Designing a minibinder against ferrous iron transport protein A

The surface this binder covers on ferrous iron transport protein A, from Flavobacteriaceae, is a largely hydrophobic patch made of beta strands, a loop with two prolines and the side of a helix. The binder is a 65-residue helical protein. All structures and outcomes here come from computation, and none has been measured in the lab.

Target sequence: MTATVAQLRRGQKGIIKEFSDDSLPIKLLELGCLPGNQIEMIQIAPLNDPIYINVNGSHIAIRRETAHLIELDLIEDTHTL

Starting binder: SNEIYTPEEMGFLFIEQSIQYIENGGKISKKEVEEIFETFKDLMSEKGLEEYEKKFEEALEAVEQ

Predicted structure:
């Protein structure tokens, strides 16, 4: 199942899909925002922008505009009873 | 433009936005404000934490009105 980072709910995770090199700021690429890496949505700011994420271990907040550009394959949560 | 925030910057931005949202007539629960505080409190510097705790109290007072 696919979604953008802007569509994640709190605690949801996804694997970054392929994207054009020019679609994201270089700083995000340097922080590990690359295809195959994991993003977890931690929290959305009360005014709905920015979005706090964990990108492969780096804790950052990004603009919702940028989040819309990052497509993910969603990771299914493993439930334990 | 500034597209990336540090954890301490995020924490202050989020708690301050909570207060602003309430002052503009928005509704935010006590639980939501508490979750913001719990997320960021351990990411603050020692000096920043004292200021952050005061902001948290301000946000709780705003929610309770």
């Amino acid at each position: 199942m696919t979604a953008t980072v802007a569509q994640l709910r709190r605690g949801q995770k996804g694997i970054i899909k392929e994207f054009s090199d020019d679609s994201l700021p270089i700083k995000l690429l340097e922080l590990g925002c690359l295809p195959g890496n994991q993003i977890e949505m931690i929290q959305i700011a009360p005014l709905n922008d920015p979005i706090y994420i964990n990108v492969n271990g780096s804790h950052i907040a990004i603009r919702r505009e940028t989040a819309h550009l990052i497509e993910l394959d969603l990771i299914e949560d493993t439930h334990t009873l | 433009s500034n597209e990336i925030y540090t954890p301490e910057e995020m924490g202050f931005l989020f708690i301050e936005q909570s207060i602003q949202y309430i002052e503009n007539g928005g509704k935010i629960s006590k639980k939501e404000v508490e979750e913001i505080f719990e997320t960021f409190k351990d990411l603050m510097s020692e000096k920043g934490l004292e200021e952050y705790e005061k902001k948290f109290e301000e946000a709780l007072e705003a929610v309770e009105q």

In the binder's N-terminal loop, Ile4 rests against target Lys27, Leu28, Leu31 and Ile60, while Tyr5 makes a backbone hydrogen bond with target Ala61. The binder's first helix lies across target Tyr52 and the loop from Ala45 to Pro50, and Phe40 of its second helix also meets that tyrosine. Every substitution below is in the binder, and each design is built on and compared with the baseline, the best design so far.

1. With isoleucine in place of Phe14 and threonine in place of Tyr21, the design comes out behind in the prediction. Phe14 normally spans target Gln43 through Pro46 as well as Tyr52, and Tyr21 leans on target Leu47. The variant has no reliable bound structure, but its smaller, beta-branched side chains probably cover less surface and suit the helix less well.

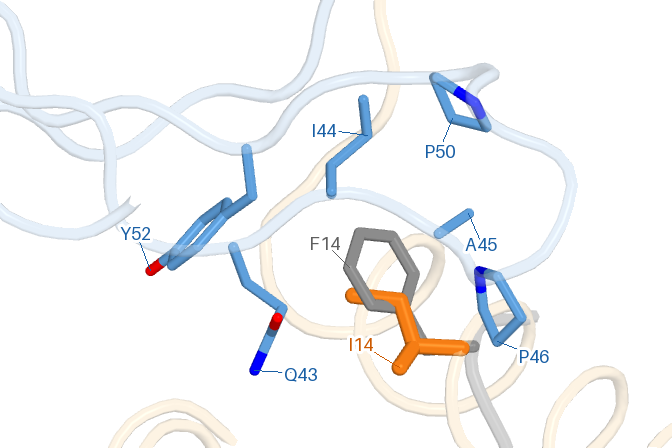
Isoleucine in place of Phe14 near target Pro46 and Tyr52, with the old side chain gray, the new one orange and target residues blue. Throughout, dashed lines are the polar contacts of just the one model drawn; the text follows the consensus of the predictions, so the two can differ.

2. Leucine in place of Pro7 and valine in place of Phe40 have a negative predicted effect. In the baseline, Pro7 only grazes target His59, while Phe40 sits against target Tyr52. Valine may be too short to reach that ring, although the model cannot place this variant with confidence and either substitution could be responsible.

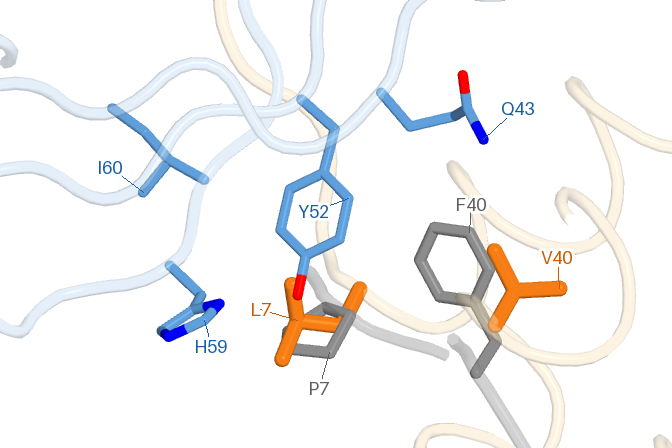
Leucine in place of Pro7 and valine in place of Phe40, beside target Tyr52 and His59.

3. A design with tyrosine in place of Ser18 and valine in place of Leu43 is less likely to bind, by the model. Ser18 just brushes target Pro46, and binder Leu43 has no consistent partner on the target. With no dependable structure for the variant, these sparse contacts do not explain the loss.

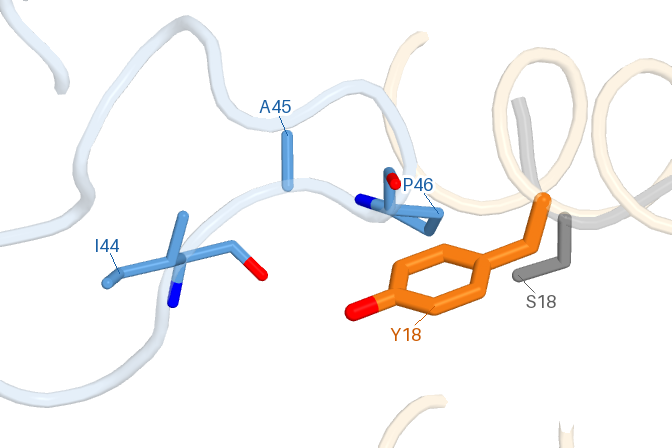
Tyrosine in place of Ser18, overlaid on the baseline structure near target Ile44, Ala45 and Pro46.

4. Serine in place of Tyr5, arginine in place of Gln17 and tryptophan in place of Phe40 are together predicted to diminish binding. Tyr5 lies against target Pro50 and Ala61 and hydrogen-bonds to Arg63, while Gln17 hydrogen-bonds to the backbone of target Leu47 and Asp49. The new arrangement is uncertain. Serine gives up the ring, arginine may fit the loop backbone poorly, and tryptophan could crowd target Tyr52.

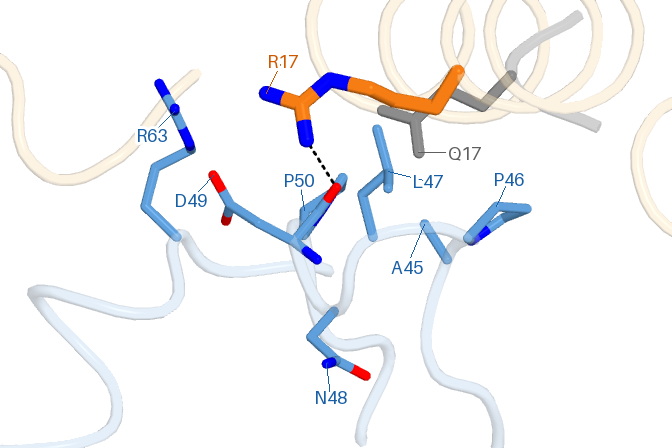
Arginine in place of Gln17, beside target Pro46, Leu47 and Asp49.

5. Glycine in place of Leu13 with tyrosine in place of Phe14 comes out behind in the prediction, and no clear binding mode emerges. Glycine removes the side chain that covers target Pro50 and tends to destabilize helices. Tyrosine keeps the ring of Phe14 but adds a hydroxyl that may be awkward to bury.

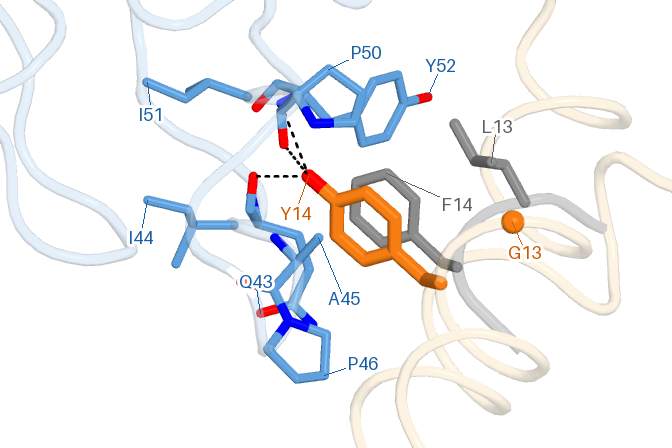
Tyrosine in place of Phe14 and glycine in place of Leu13, near target Pro46, Pro50 and Tyr52.

6. Tryptophan in place of Tyr5 and glutamate in place of Ser18 are predicted to boost binding greatly. Trp5 keeps the backbone bond to target Ala61 and loses the hydrogen bond to Arg63, but now lies against target Ile62 and Arg63 as well as Pro50 and Ala61. Glu18 settles onto target Pro46, which binder Ile28 leaves, and binder Pro7 closes on target His59. Broader packing may explain the gain, though neither substitution can be credited alone. Both enter the baseline.

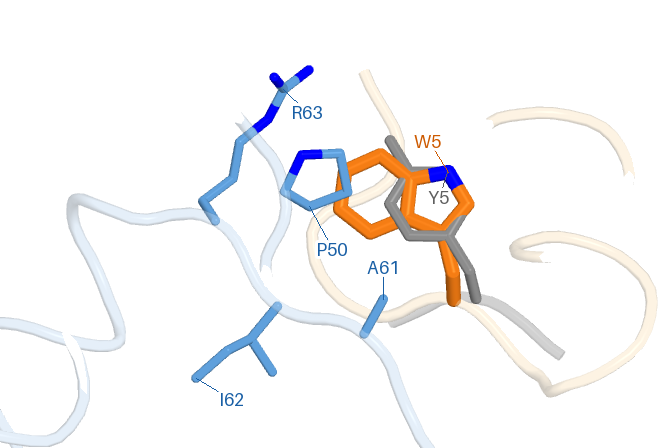
Tryptophan in place of Tyr5, with target Pro50, Ala61, Ile62 and Arg63.

7. For tyrosine in place of Trp5, aspartate in place of Glu35 and arginine in place of Lys54, the predicted effect is strongly negative. Of the replaced residues, only Trp5 holds steady contacts, with target Pro50 and Ala61 through Arg63. Losing the larger ring might matter in this setting, but three simultaneous substitutions and no trustworthy structure leave the cause open.

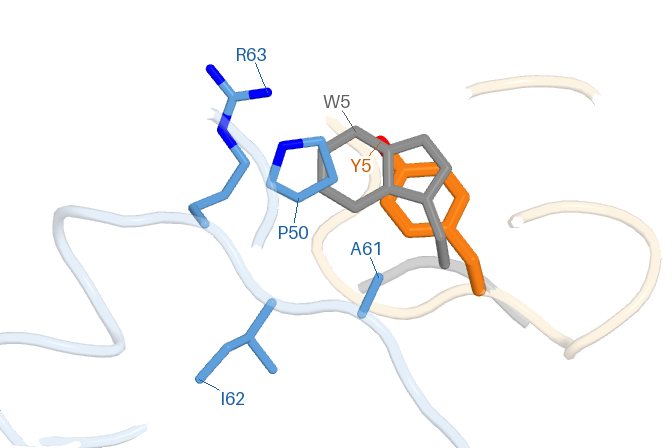
Tyrosine in place of Trp5, with target Pro50, Ala61, Ile62 and Arg63.

8. Lysine in place of Glu3, lysine in place of Ile4 and aspartate in place of Glu18 make the design far less likely to bind, by the model. It cannot be positioned reliably, so the clues come from the baseline. Lys4 would put charge where isoleucine meets target Lys27, Leu28 and Ile60, and Lys3 would sit near target Arg63, so repulsion is plausible. The shorter Asp18 may also lose touch with target Pro46.

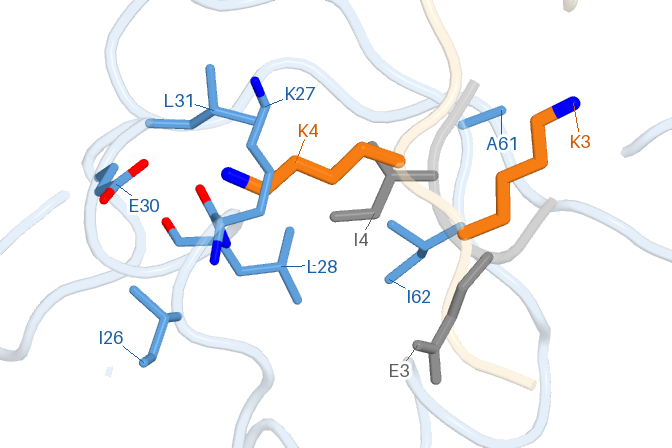
Lysines in place of Glu3 and Ile4, overlaid on the baseline structure near target Lys27, Leu28 and Leu31.

9. With alanine in place of Met10, leucine in place of Tyr21 and aspartate in place of Glu35, the design comes out ahead in the prediction. Ala10 keeps contact with target Tyr52 but gives up Ile60 and Ala61, and Leu21 takes over the contact with target Leu47. Asp35 forms a salt bridge with target Arg10, where glutamate had no steady partner. Binder Pro7, Phe14 and Ile36 gain contacts with target Tyr52, Pro50 and Gln43, respectively, perhaps because the small alanine lets the helices settle differently. All three substitutions carry forward and share the credit.

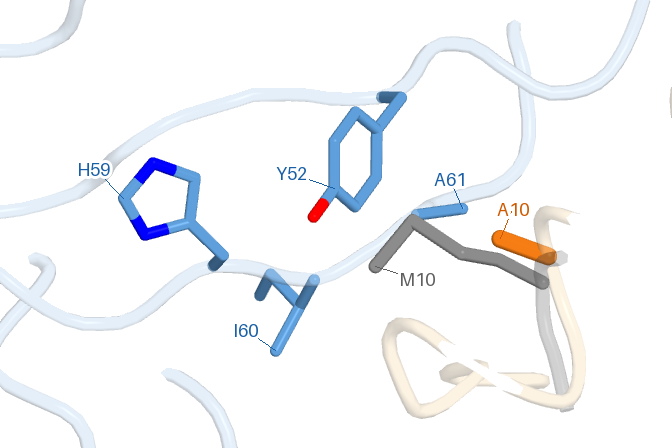
Alanine in place of Met10, near target Tyr52, Ile60 and Ala61.

10. Tyrosine in place of Trp5 and alanine in place of Glu18 come out about level in the prediction, so the baseline stays. Tyr5 loses target Ile62 but keeps the backbone bond to Ala61 and hydrogen-bonds to Arg63, while Ala18 hardly reaches target Pro46. Binder Thr39 gains a hydrogen bond to target Gln43 as the recently added contacts of binder Phe14 and Ile36 lapse. In this background, neither Trp5 nor Glu18 appears essential.

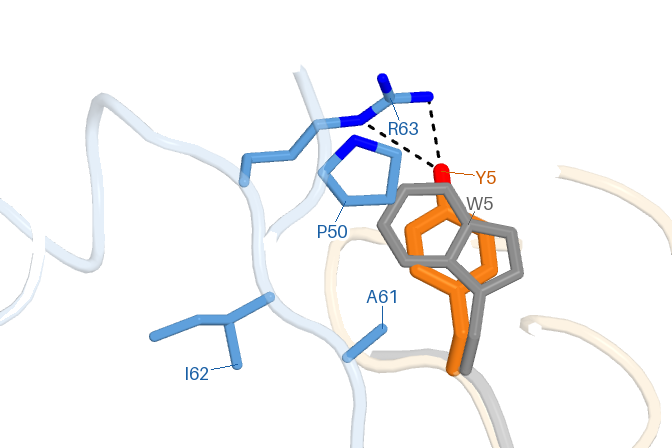
Tyrosine in place of Trp5, beside target Pro50, Ala61, Ile62 and Arg63.

11. Glutamate in place of Ala10 and alanine in place of Gln17 are predicted to diminish binding sharply, and the model finds no convincing complex. Glu10 would bring a longer, charged side chain into the space against target Tyr52. Ala17 cannot make the glutamine side chain's hydrogen bonds to the backbone of target Leu47 and Asp49. Both are plausible costs.

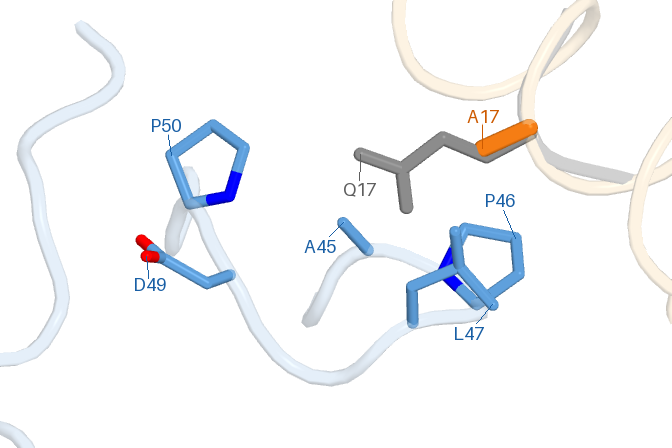
Alanine in place of Gln17, overlaid on the baseline structure near target Pro46, Leu47 and Asp49.

12. Phenylalanine in place of Glu3 and lysine in place of Pro7 have a negative predicted effect. In the current baseline Glu3 forms a salt bridge with target Arg63, which Phe3 trades for contact with target Pro25. Lys7 still meets target Tyr52 but loses His59. The new hydrophobic contact apparently does not repay those losses.

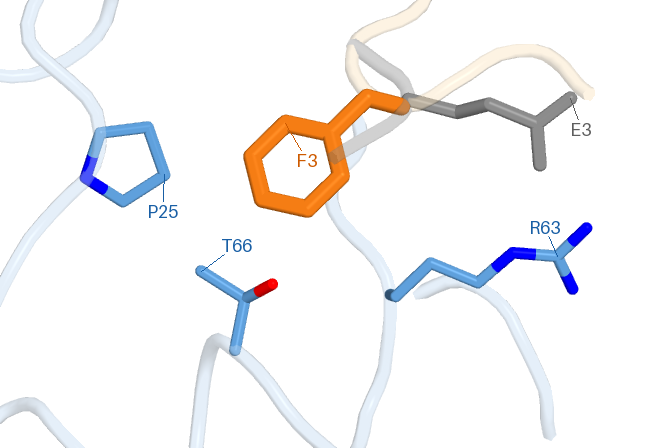
Phenylalanine in place of Glu3, with target Pro25, Arg63 and Thr66.

13. Alanine in place of Gln17, paired with asparagine in place of Asp35, comes out behind in the prediction. Ala17 touches only target Pro46, without the hydrogen bonds to the loop backbone, and neutral Asn35 loses the salt bridge to target Arg10. Binder Leu13 also slips off target Pro50, and binder Phe14 and Ile36 off target Pro46, suggesting that these polar links help seat the hydrophobic ones. The drop is smaller than in design 11, which hints that glutamate at binder position 10 does harm of its own.

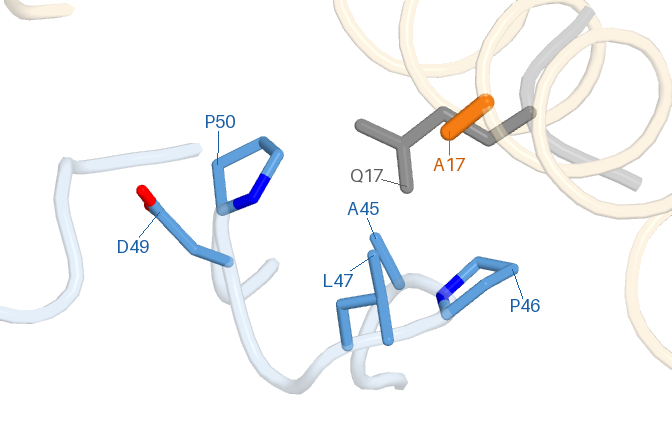
Alanine in place of Gln17, beside target Pro46, Leu47, Asp49 and Pro50.

14. For proline in place of Asn2, tyrosine in place of Trp5 and tyrosine in place of Leu43, the predicted effect is roughly neutral. Tyr5 holds on to target Pro50 and Ala61, backbone bond included, but lets go of Ile62 and Arg63. Tyr43 picks up target His59, and Pro2 only skims target Arg63. The changes may offset one another or each matter little, and none is kept.

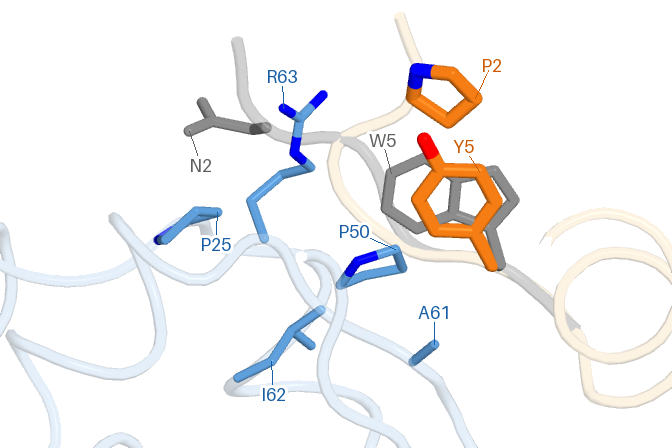
Tyrosine in place of Trp5 and proline in place of Asn2, near target Pro50, Ala61 and Arg63.

15. With glycine in place of Phe40 and tyrosine in place of Leu43, the design is less likely to bind, by the model. Tyr43 both rests on and hydrogen-bonds to target His59, but Gly40 loses the contact with target Tyr52. Since Tyr43 is tolerated in design 14, glycine is the likelier cause, through lost aromatic packing or a less stable second helix.

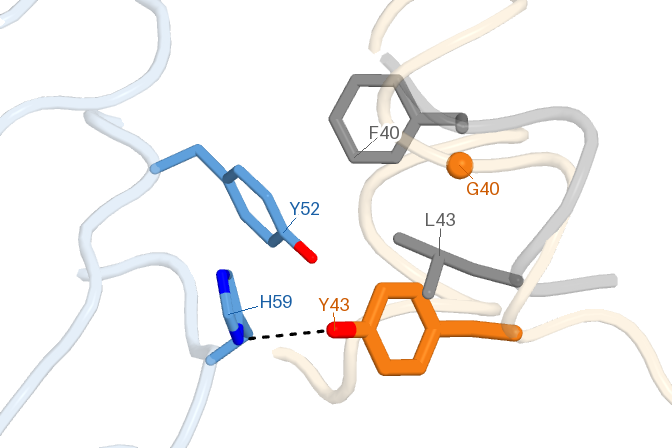
Tyrosine in place of Leu43 and glycine in place of Phe40, with target Tyr52 and His59.

16. Histidine in place of Phe14, phenylalanine in place of Glu18 and leucine in place of Ile36 come out far behind in the prediction. His14 hydrogen-bonds to the backbone of target Ala45 but loses Ile44, Pro46, Pro50 and Tyr52. Phe18 maintains contact with target Pro46, whereas Leu36 leaves it and scarcely reaches target Gln43. The salt bridge from binder Asp35 also breaks, and binder Thr39 comes off target Tyr52. The likely reading is that one new hydrogen bond cannot replace so much central packing.

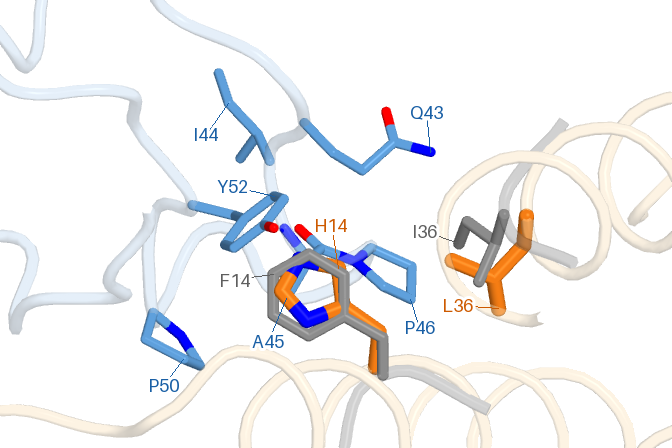
Histidine in place of Phe14 and leucine in place of Ile36, near target Gln43, Ala45, Pro46 and Tyr52.

17. Tyrosine in place of Trp5, alanine in place of Pro7 and alanine in place of Glu18 leave predicted binding about unchanged, and the baseline stands. Tyr5 retains target Pro50 and the backbone bond to Ala61, Ala7 keeps target Tyr52 but not His59, and Ala18 largely withdraws from target Pro46. As in design 10, binder Thr39 gains a hydrogen bond to target Gln43, which may compensate for lighter packing.

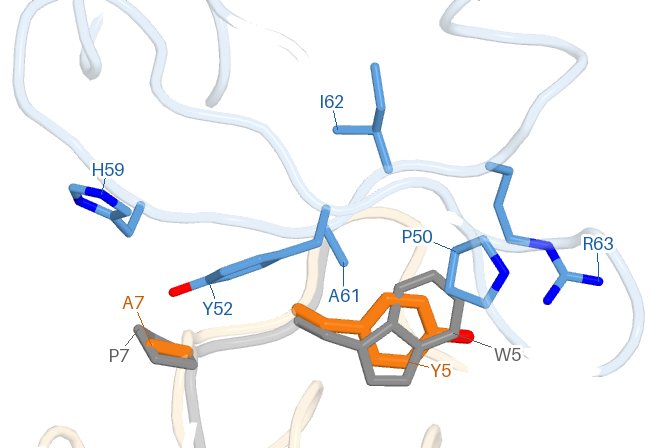
Tyrosine in place of Trp5 and alanine in place of Pro7, near target Pro50, Tyr52, His59 and Ala61.

The best overall is design 9, which comes out far ahead of the starting binder in the prediction and has a confidently modelled interface. It differs from the start by Trp5, Ala10, Glu18, Leu21 and Asp35.

Final binder: SNEIWTPEEAGFLFIEQEIQLIENGGKISKKEVEDIFETFKDLMSEKGLEEYEKKFEEALEAVEQ

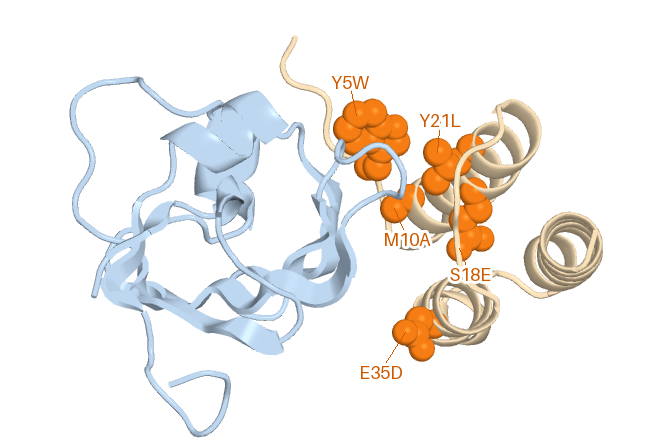
The whole final complex, with the target pale blue, the binder pale orange and side chains that differ from the start as orange spheres.

What the predictions favor, bearing in mind that every design combines substitutions, is close hydrophobic coverage of target Tyr52 and the loop from Ala45 to Pro50. Binder Phe14 is the center of that coverage, supported by Leu13, Ile36 and Phe40, with a small residue at position 10 and a leucine at 21 against target Leu47. The binder's N-terminal loop does best with a hydrophobic residue at 4 and an aromatic one at 5 whose backbone pairs with target Ala61. Tryptophan is part of the largest predicted gain, though designs with tyrosine do about as well once Ala10, Leu21 and Asp35 are all present. In that setting, binder positions 7 and 18 also tolerate alanine.

Around this core, the model favors binder Gln17 for bonding to the target's loop backbone, and acidic side chains at binder positions 3 and 35 facing target Arg63 and Arg10. It disfavors designs that put lysines at positions 3 and 4, glutamate at 10 or glycine in the contacting helices, and those that replace Phe14 or Gln17.